# Antibody Fv variants against tubulin-specific chaperone A

Target, tubulin-specific chaperone A (residues unprefixed): MADNAASLRQLKIKTGVVRRLVKEKAMYEKEVIDQQARIDKLKANNEDEYVIKKQIEVLQESENIIPDCQKRIKAAIADLQRLLENESNLASCEEYEVAKKLLSEVTAQ

Starting Fv (heavy chain H: and light chain L:, each numbered sequentially): VH: QVQLQESGPGLVKPSQTLSLTCSFSGFSLSSPYTGVGWIRQPSGKGLEWLAHILWTDSKYYNPSLKSRLTISKDTSKNQVSLKITSVTAADTAVYFCAHFIFVQKYFDYWGQGTLVTVSS VL: DIQMTQSTSSLSASVGDRVTITCRASQSVGAWLNWYQQKPGKAVKLLIYYIDELASGVPSRFSGSGSGTDYTLTISSLQQEDFATYFCQQTKNLPYTFGQGTKLEIK

Predicted starting complex, target first:
């Protein structure tokens, strides 16, 4: 009999990785949007050009993280998908159904 | 389904103002994280980004055309307009409007384009 | 301004060929590199964003790669419908700029 405890542990870990990375990407996306709104207000108030330039640099720092997050999410999804395909004998486990639900939610976007 | 369509005058005389309208459906500029941009293509040449406007009414212009450009939106009509003042023969091109995705920074749906010729 | 250069303006190829189109940026654009396809009389179509992410509905024979200043679009097995002009675009900094295009023609 295969050691299902090790496979279930891996399933939980890989599910958590996907969930965490999706949350991190959403956090940076929100920061980009909030920072753009902040810059728009500074421009509308005719604030100093140097201050605006520094805020644009902050925006770019957050923007540059997002593509890397997306690539890591895709890799983590592929890794979790491979585990689900290789461990179909775990389909009755709650952890398996949680992982499948997460994948359907994340890939539907 | 997202669709965009440009309309314009076809022929404009030098020194006049070129006015273009983008009418779209399948999205709204009242919704966040989206925008509409204008890109042009002179005959047999490459693409040039001109301007884009965001759902927040923030406006961005290509400095190569400096103050000649004005972009505006009418959210209730699903329209975006572009004006180019003091046109010359160099402004002869096919003009496209396109849906802009703010976070990912790409133009995913484009209109078919409208030809504008600047000629005496 | 960031200049985007597609050193080849025209390529001839046959159906079934593997085709590679190159794009060079005058400074690093990181992940902010898109590819577009244009056919005569048709709307421009987004193919790829973030260097290698396929846009919705784009066939898997298209792929992108690159980093820093050097980027490529690859068509693994050319189809009749793939004869078009291909443009790269950077969106790292305003003004957003395109390469001049590479026209892919029937050999």
């Amino acid at each position: 009999m295969a050691d299902n405890a090790a496979s279930l542990r891996q399933l939980k870990i890989k599910t958590g990785v996907v969930r965490r990375l999706v949350k991190e990407k959403a956090m940076y996306e929100k920061e980009v949007i909030d920072q753009q709104a902040r810059i728009d207000k500074l421009k509308a108030n005719n604030e100093d050009e140097y201050v605006i330039k520094k805020q644009i640099e902050v925006l770019q720092e957050s923007e540059n993280i997002i593509p890397d997050c997306q690539k890591r999410i895709k890799a983590a999804i592929a890794d979790l998908q491979r585990l689900l395909e290789n461990e179909s004998n775990l389909a009755s486990c709650e952890e398996y159904e949680v992982a499948k639900k997460l994948l359907s939610e994340v890939t539907a976007q | 389904q997202v669709q965009l369509q440009e309309s314009g005058p076809g022929l404009v005389k030098p020194s006049q103002t070129l006015s273009l309208t983008c009418s779209f459906s399948g999205f709204s500029l009242s919704s966040p994280y989206t925008g509409v941009g204008w890109i042009r293509q002179p005959s047999g040449k490459g693409l040039e980004w001109l301007a884009h406007i965001l759902w927040t009414d923030s406006k961005y212009y290509n400095p190569s055309l400096k103050s000649r450009l004005t972009i505006s939106k009418d959210t209730s009509k699903n329209q975006v307009s572009l004006k180019i003042t003091s046109v010359t023969a160099a402004d002869t091109a096919v003009y496209f409007c396109a849906h802009f995705i703010f976070v990912q920074k790409y133009f995913d749906y484009w209109g078919q384009g409208t030809l504008v010729t600047v000629s005496s | 301004d960031i200049q985007m250069t597609q050193s080849t303006s025209s390529l001839s190829a046959s159906v079934g060929d593997r085709v590679t189109i190159t794009c060079r940026a005058s400074q690093s654009v990181g992940a902010w590199l898109n590819w577009y396809q244009q056919k005569p009389g048709k709307a421009v179509k987004l193919l790829i964003y973030y260097i290698d992410e396929l846009a919705s509905g784009v066939p898997s024979r298209f792929s992108g790669s690159g980093s820093g200043t050097d980027y490529t679009l690859t068509i693994s097995s050319l189809q009749q419908e793939d004869f078009a002009t291909y443009f790269c675009q950077q969106t790292k900094n305003l003004p957003y700029t395109f390469g001049q295009g590479t026209k892919l023609e029937i050999k």

All structures and binding effects here are model predictions, and experiments might show something different.

## 1. H:Tyr33Trp and H:Val103Glu

Replacing H:Tyr33 with tryptophan and H:Val103 with glutamate greatly reduced predicted binding relative to the starting design. H:Tyr33 in CDR-H1 had rested against Ile33, and H:Val103 in CDR-H3 against Glu29 and Ile66. The variant could not be placed reliably on the target. A carboxylate between an acidic residue and a hydrophobic one was probably unfavorable, although the bulkier tryptophan may also have contributed.

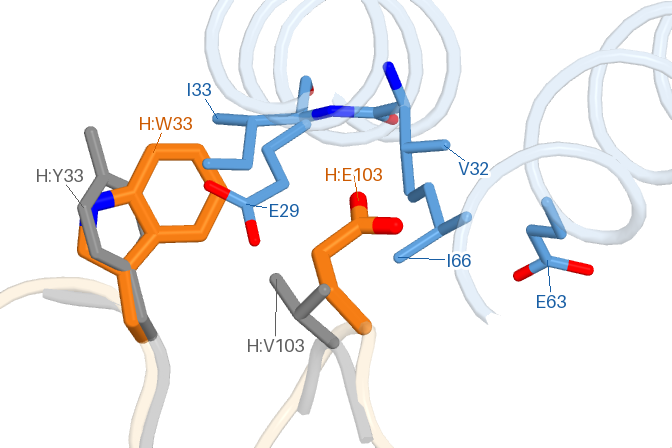
H:Val103Glu and H:Tyr33Trp overlaid on the earlier pose near Glu29, Ile33 and Ile66, with old side chains gray, new ones orange and target residues blue. Each close-up shows one of several predicted models, with close polar atoms joined by dashes; the description keeps to bonds found in a majority of the models.

## 2. H:Thr56Asn and L:Tyr49Asn

With H:Thr56Asn and L:Tyr49Asn, predicted binding was sharply reduced from the start. H:Thr56 in CDR-H2 had only grazed Asp40, while the framework residue L:Tyr49 had hydrogen-bonded to Gln70. Asparagine is much shorter than tyrosine and may have been unable to reach Gln70, but there was no dependable structure to confirm this.

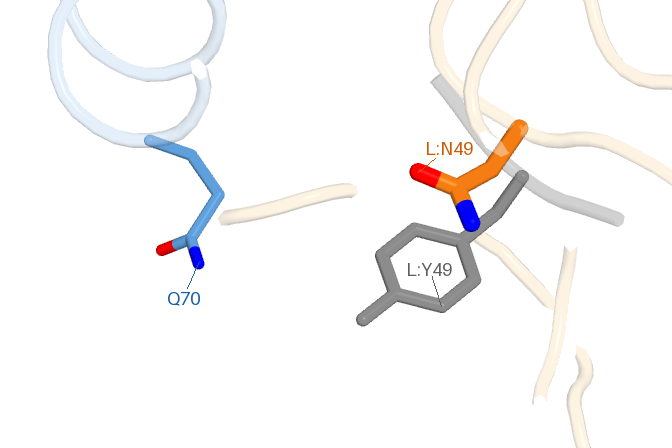
L:Tyr49Asn shown with the target's Gln70.

## 3. H:Ser58Ala and L:Tyr50Phe

H:Ser58Ala and L:Tyr50Phe, each removing a hydroxyl, together reduced predicted binding. H:Ser58 in CDR-H2 had hydrogen-bonded to Asp40. L:Tyr50 in CDR-L2 had lain against Pro67 and Gln70 and made a backbone hydrogen bond with Lys71. The new arrangement was uncertain, but lost polar contacts were a plausible cost.

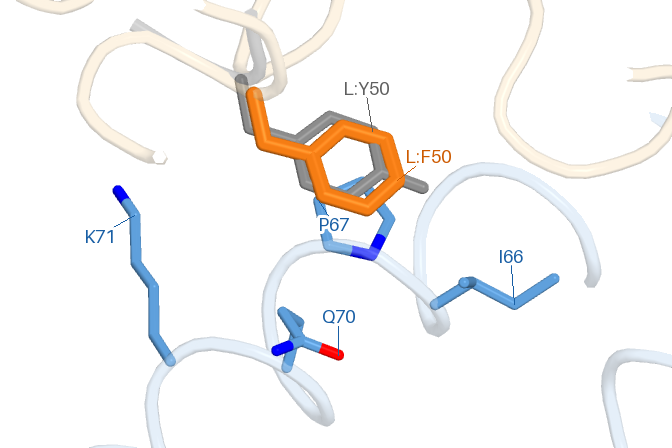
L:Tyr50Phe beside Ile66, Pro67, Gln70 and Lys71.

## 4. L:Tyr49Arg and L:Tyr50Phe

Pairing L:Tyr49Arg with L:Tyr50Phe greatly reduced predicted binding, leaving the start as the running best. Both tyrosines had contacted Gln70, and no reliable complex emerged without them. Design 3 shared the phenylalanine and lost less, which suggested that the arginine cost more than H:Ser58Ala, perhaps by bringing positive charge toward Lys71 and Lys74.

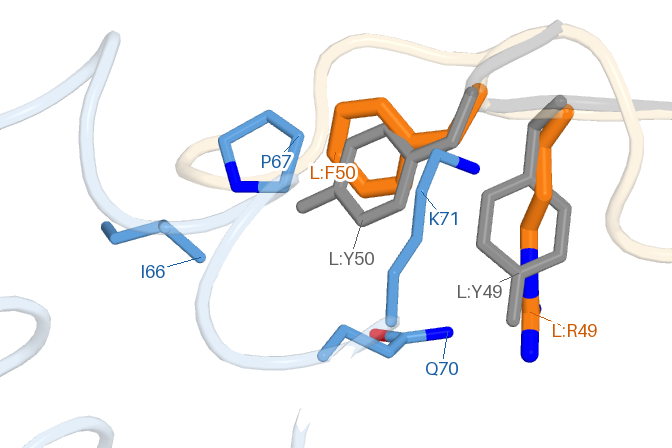
L:Tyr49Arg and L:Tyr50Phe overlaid on the earlier pose, with Ile66, Pro67, Gln70 and Lys71.

## 5. H:Trp55Tyr and L:Glu53Met

The replacements H:Trp55Tyr and L:Glu53Met greatly improved predicted binding, and both were carried forward in the new running best. L:Glu53 in CDR-L2 had formed salt bridges with Lys71 and Lys74, whereas methionine lay against both lysines and Gln70. In CDR-H2, H:Tyr55 only brushed Ile33, as the tryptophan had. Elsewhere, H:Val103 exchanged contact with Ile66 for Val32 and Ile33.

Exposed salt bridges often yield little net energy, so covering the lysines' hydrocarbon stems may have been worth more. Neither replacement was tested alone, however.

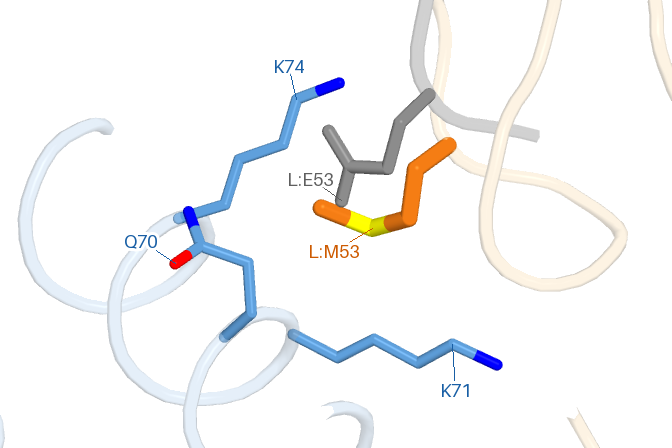
L:Glu53Met with Gln70, Lys71 and Lys74.

## 6. H:Val103Ile and H:Lys105Asn

When H:Val103Ile and H:Lys105Asn were made in CDR-H3, predicted binding was reduced far below that of design 5. The valine had fitted against Glu29, Val32 and Ile33, and the lysine had formed a salt bridge with Glu63. No trustworthy placement was found for the variant. Neutral asparagine could not preserve the charge pair, and isoleucine's extra carbon may have crowded the valine's site.

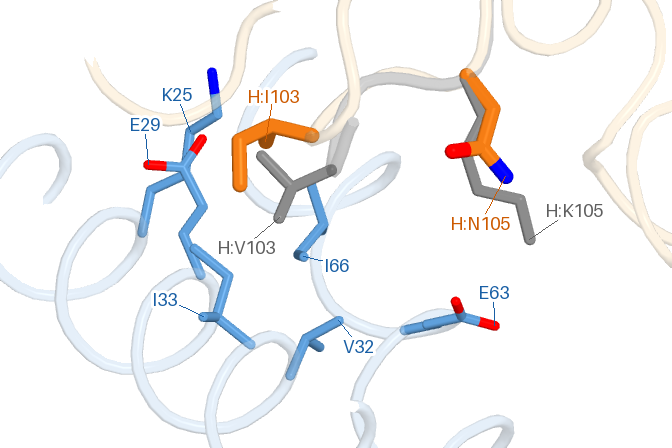
H:Val103Ile and H:Lys105Asn superimposed on the earlier pose near Glu29, Val32, Ile33 and Glu63.

## 7. H:Tyr33Lys and L:Met53Trp

Combining H:Tyr33Lys with L:Met53Trp strongly reduced predicted binding. The Fv shifted on the target: L:Trp53 met Arg20 instead of the methionine's Gln70, Lys71 and Lys74, and H:Lys33 skimmed Ile65, whereas the tyrosine had leaned on Ile33. H:Tyr60 lost a hydrogen bond to Asp40, and H:Val103 left Glu29 and Val32. The rigid indole may have fitted poorly where flexible methionine had lain, though either replacement could have caused the move.

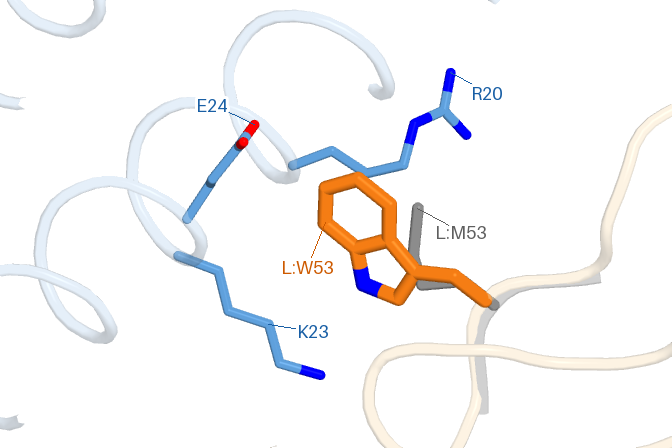
L:Met53Trp with Arg20, Lys23 and Glu24, the old binder overlaid on the new pose.

## 8. H:Tyr33Ser and L:Tyr49Arg

The design carrying H:Tyr33Ser and L:Tyr49Arg showed much reduced predicted binding. In the running best, H:Tyr33 had covered Ile33, while L:Tyr49 only just reached Gln70. The new contacts could not be established. Arginine had also featured in design 4, again hinting that its charge or shape was unwelcome, although the serine's share was unknown.

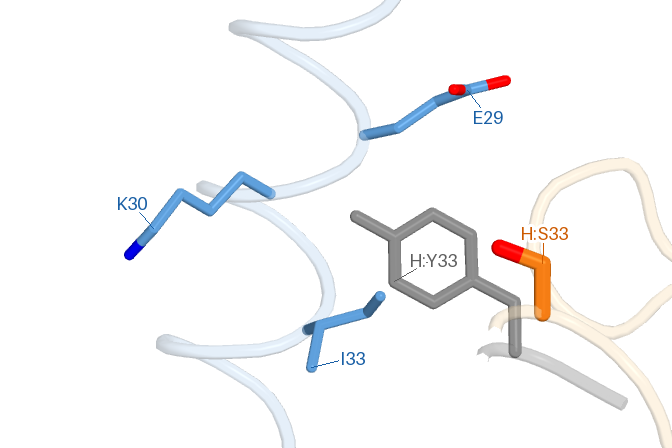
H:Tyr33Ser overlaid on the earlier pose beside Glu29, Lys30 and Ile33.

## 9. H:Tyr33Gly and H:Ser58Tyr

Together, H:Tyr33Gly and H:Ser58Tyr improved predicted binding over design 5, and this design became the running best. H:Ser58 had been in only marginal contact with Asp40, but tyrosine extended across Asp40 and Lys43. Glycine gave up most of the contact with Ile33. Meanwhile, H:Leu54 and H:Tyr55 settled against Gln36, the latter adding a hydrogen bond.

The closer fit of CDR-H2 apparently outweighed the lost contacts of H:Phe102 with Ile33, L:Met53 with Lys71 and L:Asn93 with Gln60. The new ring may have supplied surface while glycine made room, but their effects were not separated.

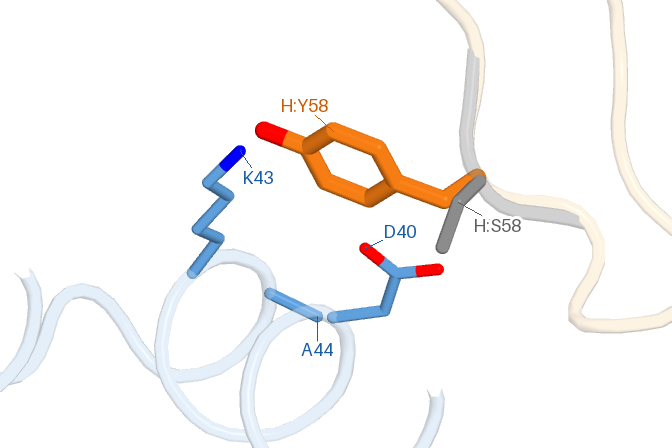
H:Ser58Tyr with Asp40, Lys43 and Ala44, the old binder superimposed on the new pose.

## 10. L:Tyr50Phe and L:Met53Thr

Introducing L:Tyr50Phe and L:Met53Thr into design 9 reduced predicted binding. Phenylalanine kept the contacts with Pro67 and Gln70 and added Ile66, while threonine retained Gln70 but lost Lys74. The salt bridge from L:Asp52 to Lys71 disappeared, and H:Tyr60 took over from H:Tyr55 in bonding to Gln36. Since the ring's contacts survived, threonine's short reach was a plausible cause, though the missing hydroxyl could also have mattered.

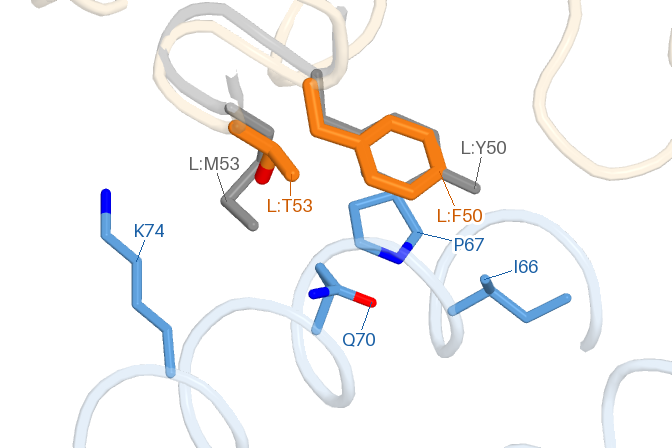
L:Tyr50Phe and L:Met53Thr alongside Ile66, Pro67, Gln70 and Lys74.

## 11. H:Tyr55Phe and H:Tyr58Thr

After the replacements H:Tyr55Phe and H:Tyr58Thr, predicted binding was greatly reduced. H:Tyr55 had both lain against Gln36 and hydrogen-bonded to it, but phenylalanine merely grazed Ile33. H:Thr58 made a hydrogen bond to Asp40 in place of tyrosine's broader contact with Asp40 and Lys43. The Fv also moved, separating H:Thr56 from Ala37 and breaking the bonds from H:Tyr60 to Asp40 and L:Asp52 to Lys71. One or both tyrosines probably helped hold its orientation.

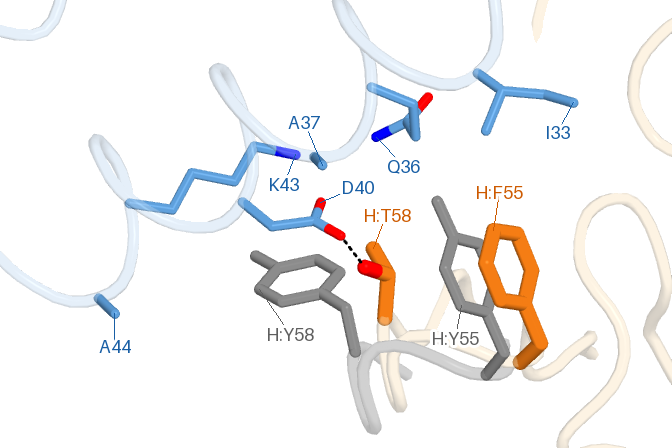
H:Tyr55Phe and H:Tyr58Thr with Ile33, Gln36, Ala37, Asp40 and Lys43.

## 12. H:Tyr58Arg and L:Tyr49His

H:Tyr58Arg with L:Tyr49His left predicted binding sharply reduced. H:Tyr58 had spanned Asp40 and Lys43, whereas L:Tyr49 had made only glancing contact with Gln70. Arginine could in principle pair with Asp40, but it lacks the ring and might be repelled by Lys43. The modelled complex was too uncertain to settle this or to reveal histidine's role.

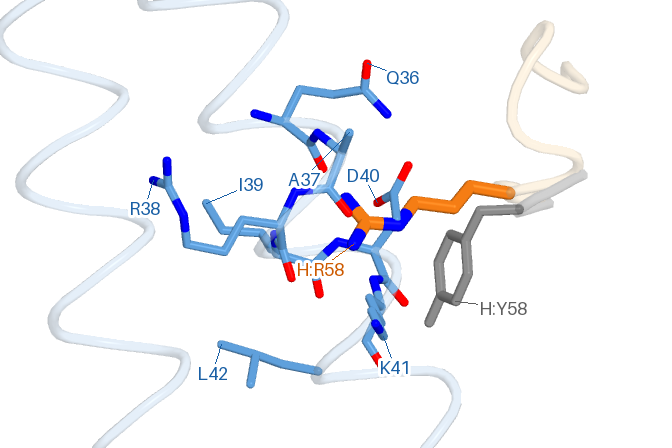
H:Tyr58Arg overlaid on the earlier pose, with the target segment from Gln36 to Leu42.

## 13. H:Tyr60Ser and L:Trp32Pro

Changing H:Tyr60 to serine and L:Trp32 to proline reduced predicted binding by a wide margin. H:Tyr60 in CDR-H2 had hydrogen-bonded to Asp40, and L:Trp32 in CDR-L1 had covered Glu63 and Pro67 while bonding to Asn64. Neither new residue kept a consistent contact, and H:Tyr55 and H:Val103 lost Gln36 and Glu29, respectively. Both side chains were probably too short, and proline may also have distorted its loop.

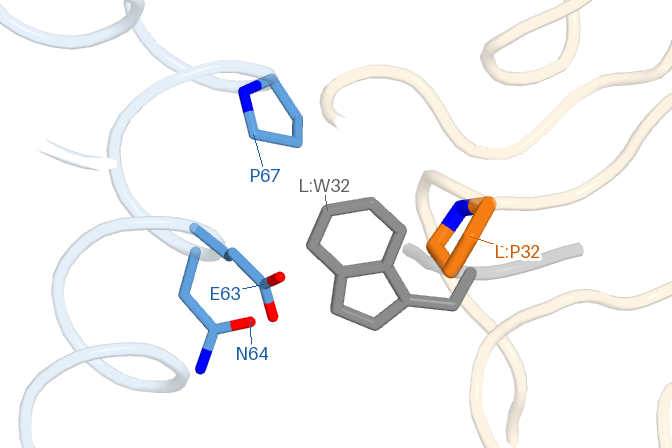
L:Trp32Pro shown with Glu63, Asn64 and Pro67.

## 14. H:Tyr55Lys and L:Tyr50Thr

With H:Tyr55Lys and L:Tyr50Thr in place, predicted binding was strongly reduced. The replacements removed one ring from Gln36 and another from Pro67 and Gln70, and the Fv had no well-defined position afterward. Flexible, charged lysine and small, branched threonine were probably poor substitutes for those flat surfaces.

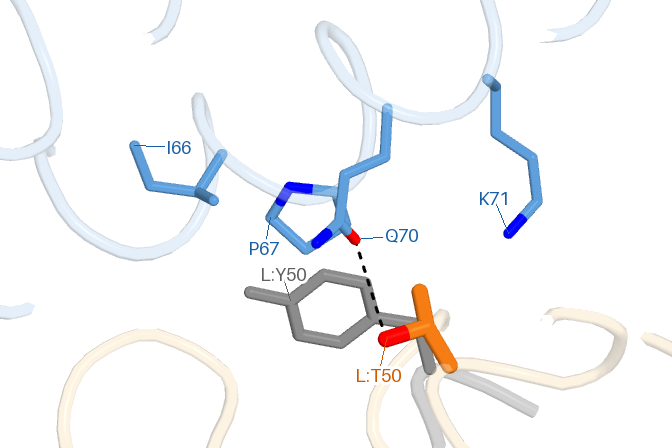
L:Tyr50Thr near Ile66, Pro67, Gln70 and Lys71.

## 15. H:Tyr60Pro and L:Tyr50Ala

The pair H:Tyr60Pro and L:Tyr50Ala greatly reduced predicted binding against the running best. Proline could not reproduce H:Tyr60's hydrogen bond to Asp40, and alanine offered only a methyl group where L:Tyr50 had met Pro67 and Gln70. These losses, or backbone strain from proline, could explain the result, although no credible bound structure was obtained.

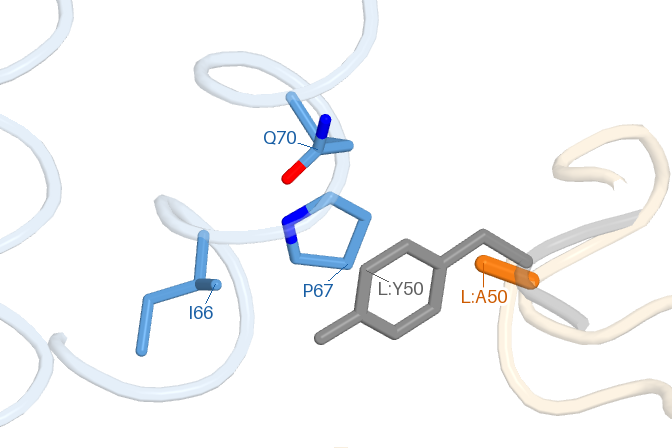
L:Tyr50Ala superimposed on the earlier pose beside Ile66, Pro67 and Gln70.

## The overall best and what the target wants

Design 9 was the overall best. It carried H:Tyr33Gly, H:Trp55Tyr, H:Ser58Tyr and L:Glu53Met, and its predicted binding was greatly improved over the start, with moderate confidence in the modelled interface.

Final sequence: VH: QVQLQESGPGLVKPSQTLSLTCSFSGFSLSSPGTGVGWIRQPSGKGLEWLAHILYTDYKYYNPSLKSRLTISKDTSKNQVSLKITSVTAADTAVYFCAHFIFVQKYFDYWGQGTLVTVSS VL: DIQMTQSTSSLSASVGDRVTITCRASQSVGAWLNWYQQKPGKAVKLLIYYIDMLASGVPSRFSGSGSGTDYTLTISSLQQEDFATYFCQQTKNLPYTFGQGTKLEIK

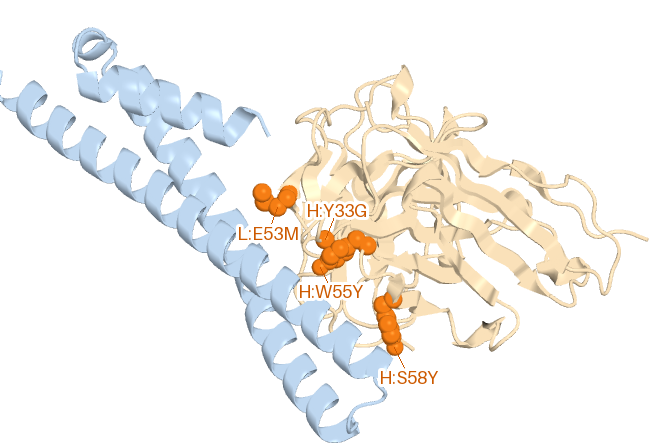
The whole final complex, with the target pale blue, the binder pale orange and side chains that differ from the start as orange spheres.

The predictions favored a binder covering two helical stretches of the target, although preferences at single positions remain inferences because every replacement came in a pair. Along Glu29 to Lys43, they favored side chains that combine a ring with a hydroxyl: H:Tyr55 at Gln36, H:Tyr58 across Asp40 and Lys43, and H:Tyr60 at Asp40, supported by H:Leu54 and H:Thr56. Hydrophobic H:Phe102 and H:Val103 covered Val32, Ile33 and the neighboring Ile66, and H:Gln104 hydrogen-bonded to Glu29. H:Gly33 was accommodated, at least alongside H:Tyr58.

Along Glu63 to Lys74, the predictions favored aromatic L:Trp32 and L:Tyr50 around Pro67, complementary charges from H:Lys105 to Glu63 and L:Asp52 to Lys71, and the flexible, nonpolar L:Met53 against Gln70 and Lys74. They disfavored designs that put charge in place of H:Val103, H:Tyr55, H:Tyr58 or L:Tyr49, removed the charge of H:Lys105, exchanged L:Met53 for a shorter or bulkier residue, or stripped the ring from H:Tyr60, L:Trp32 or L:Tyr50.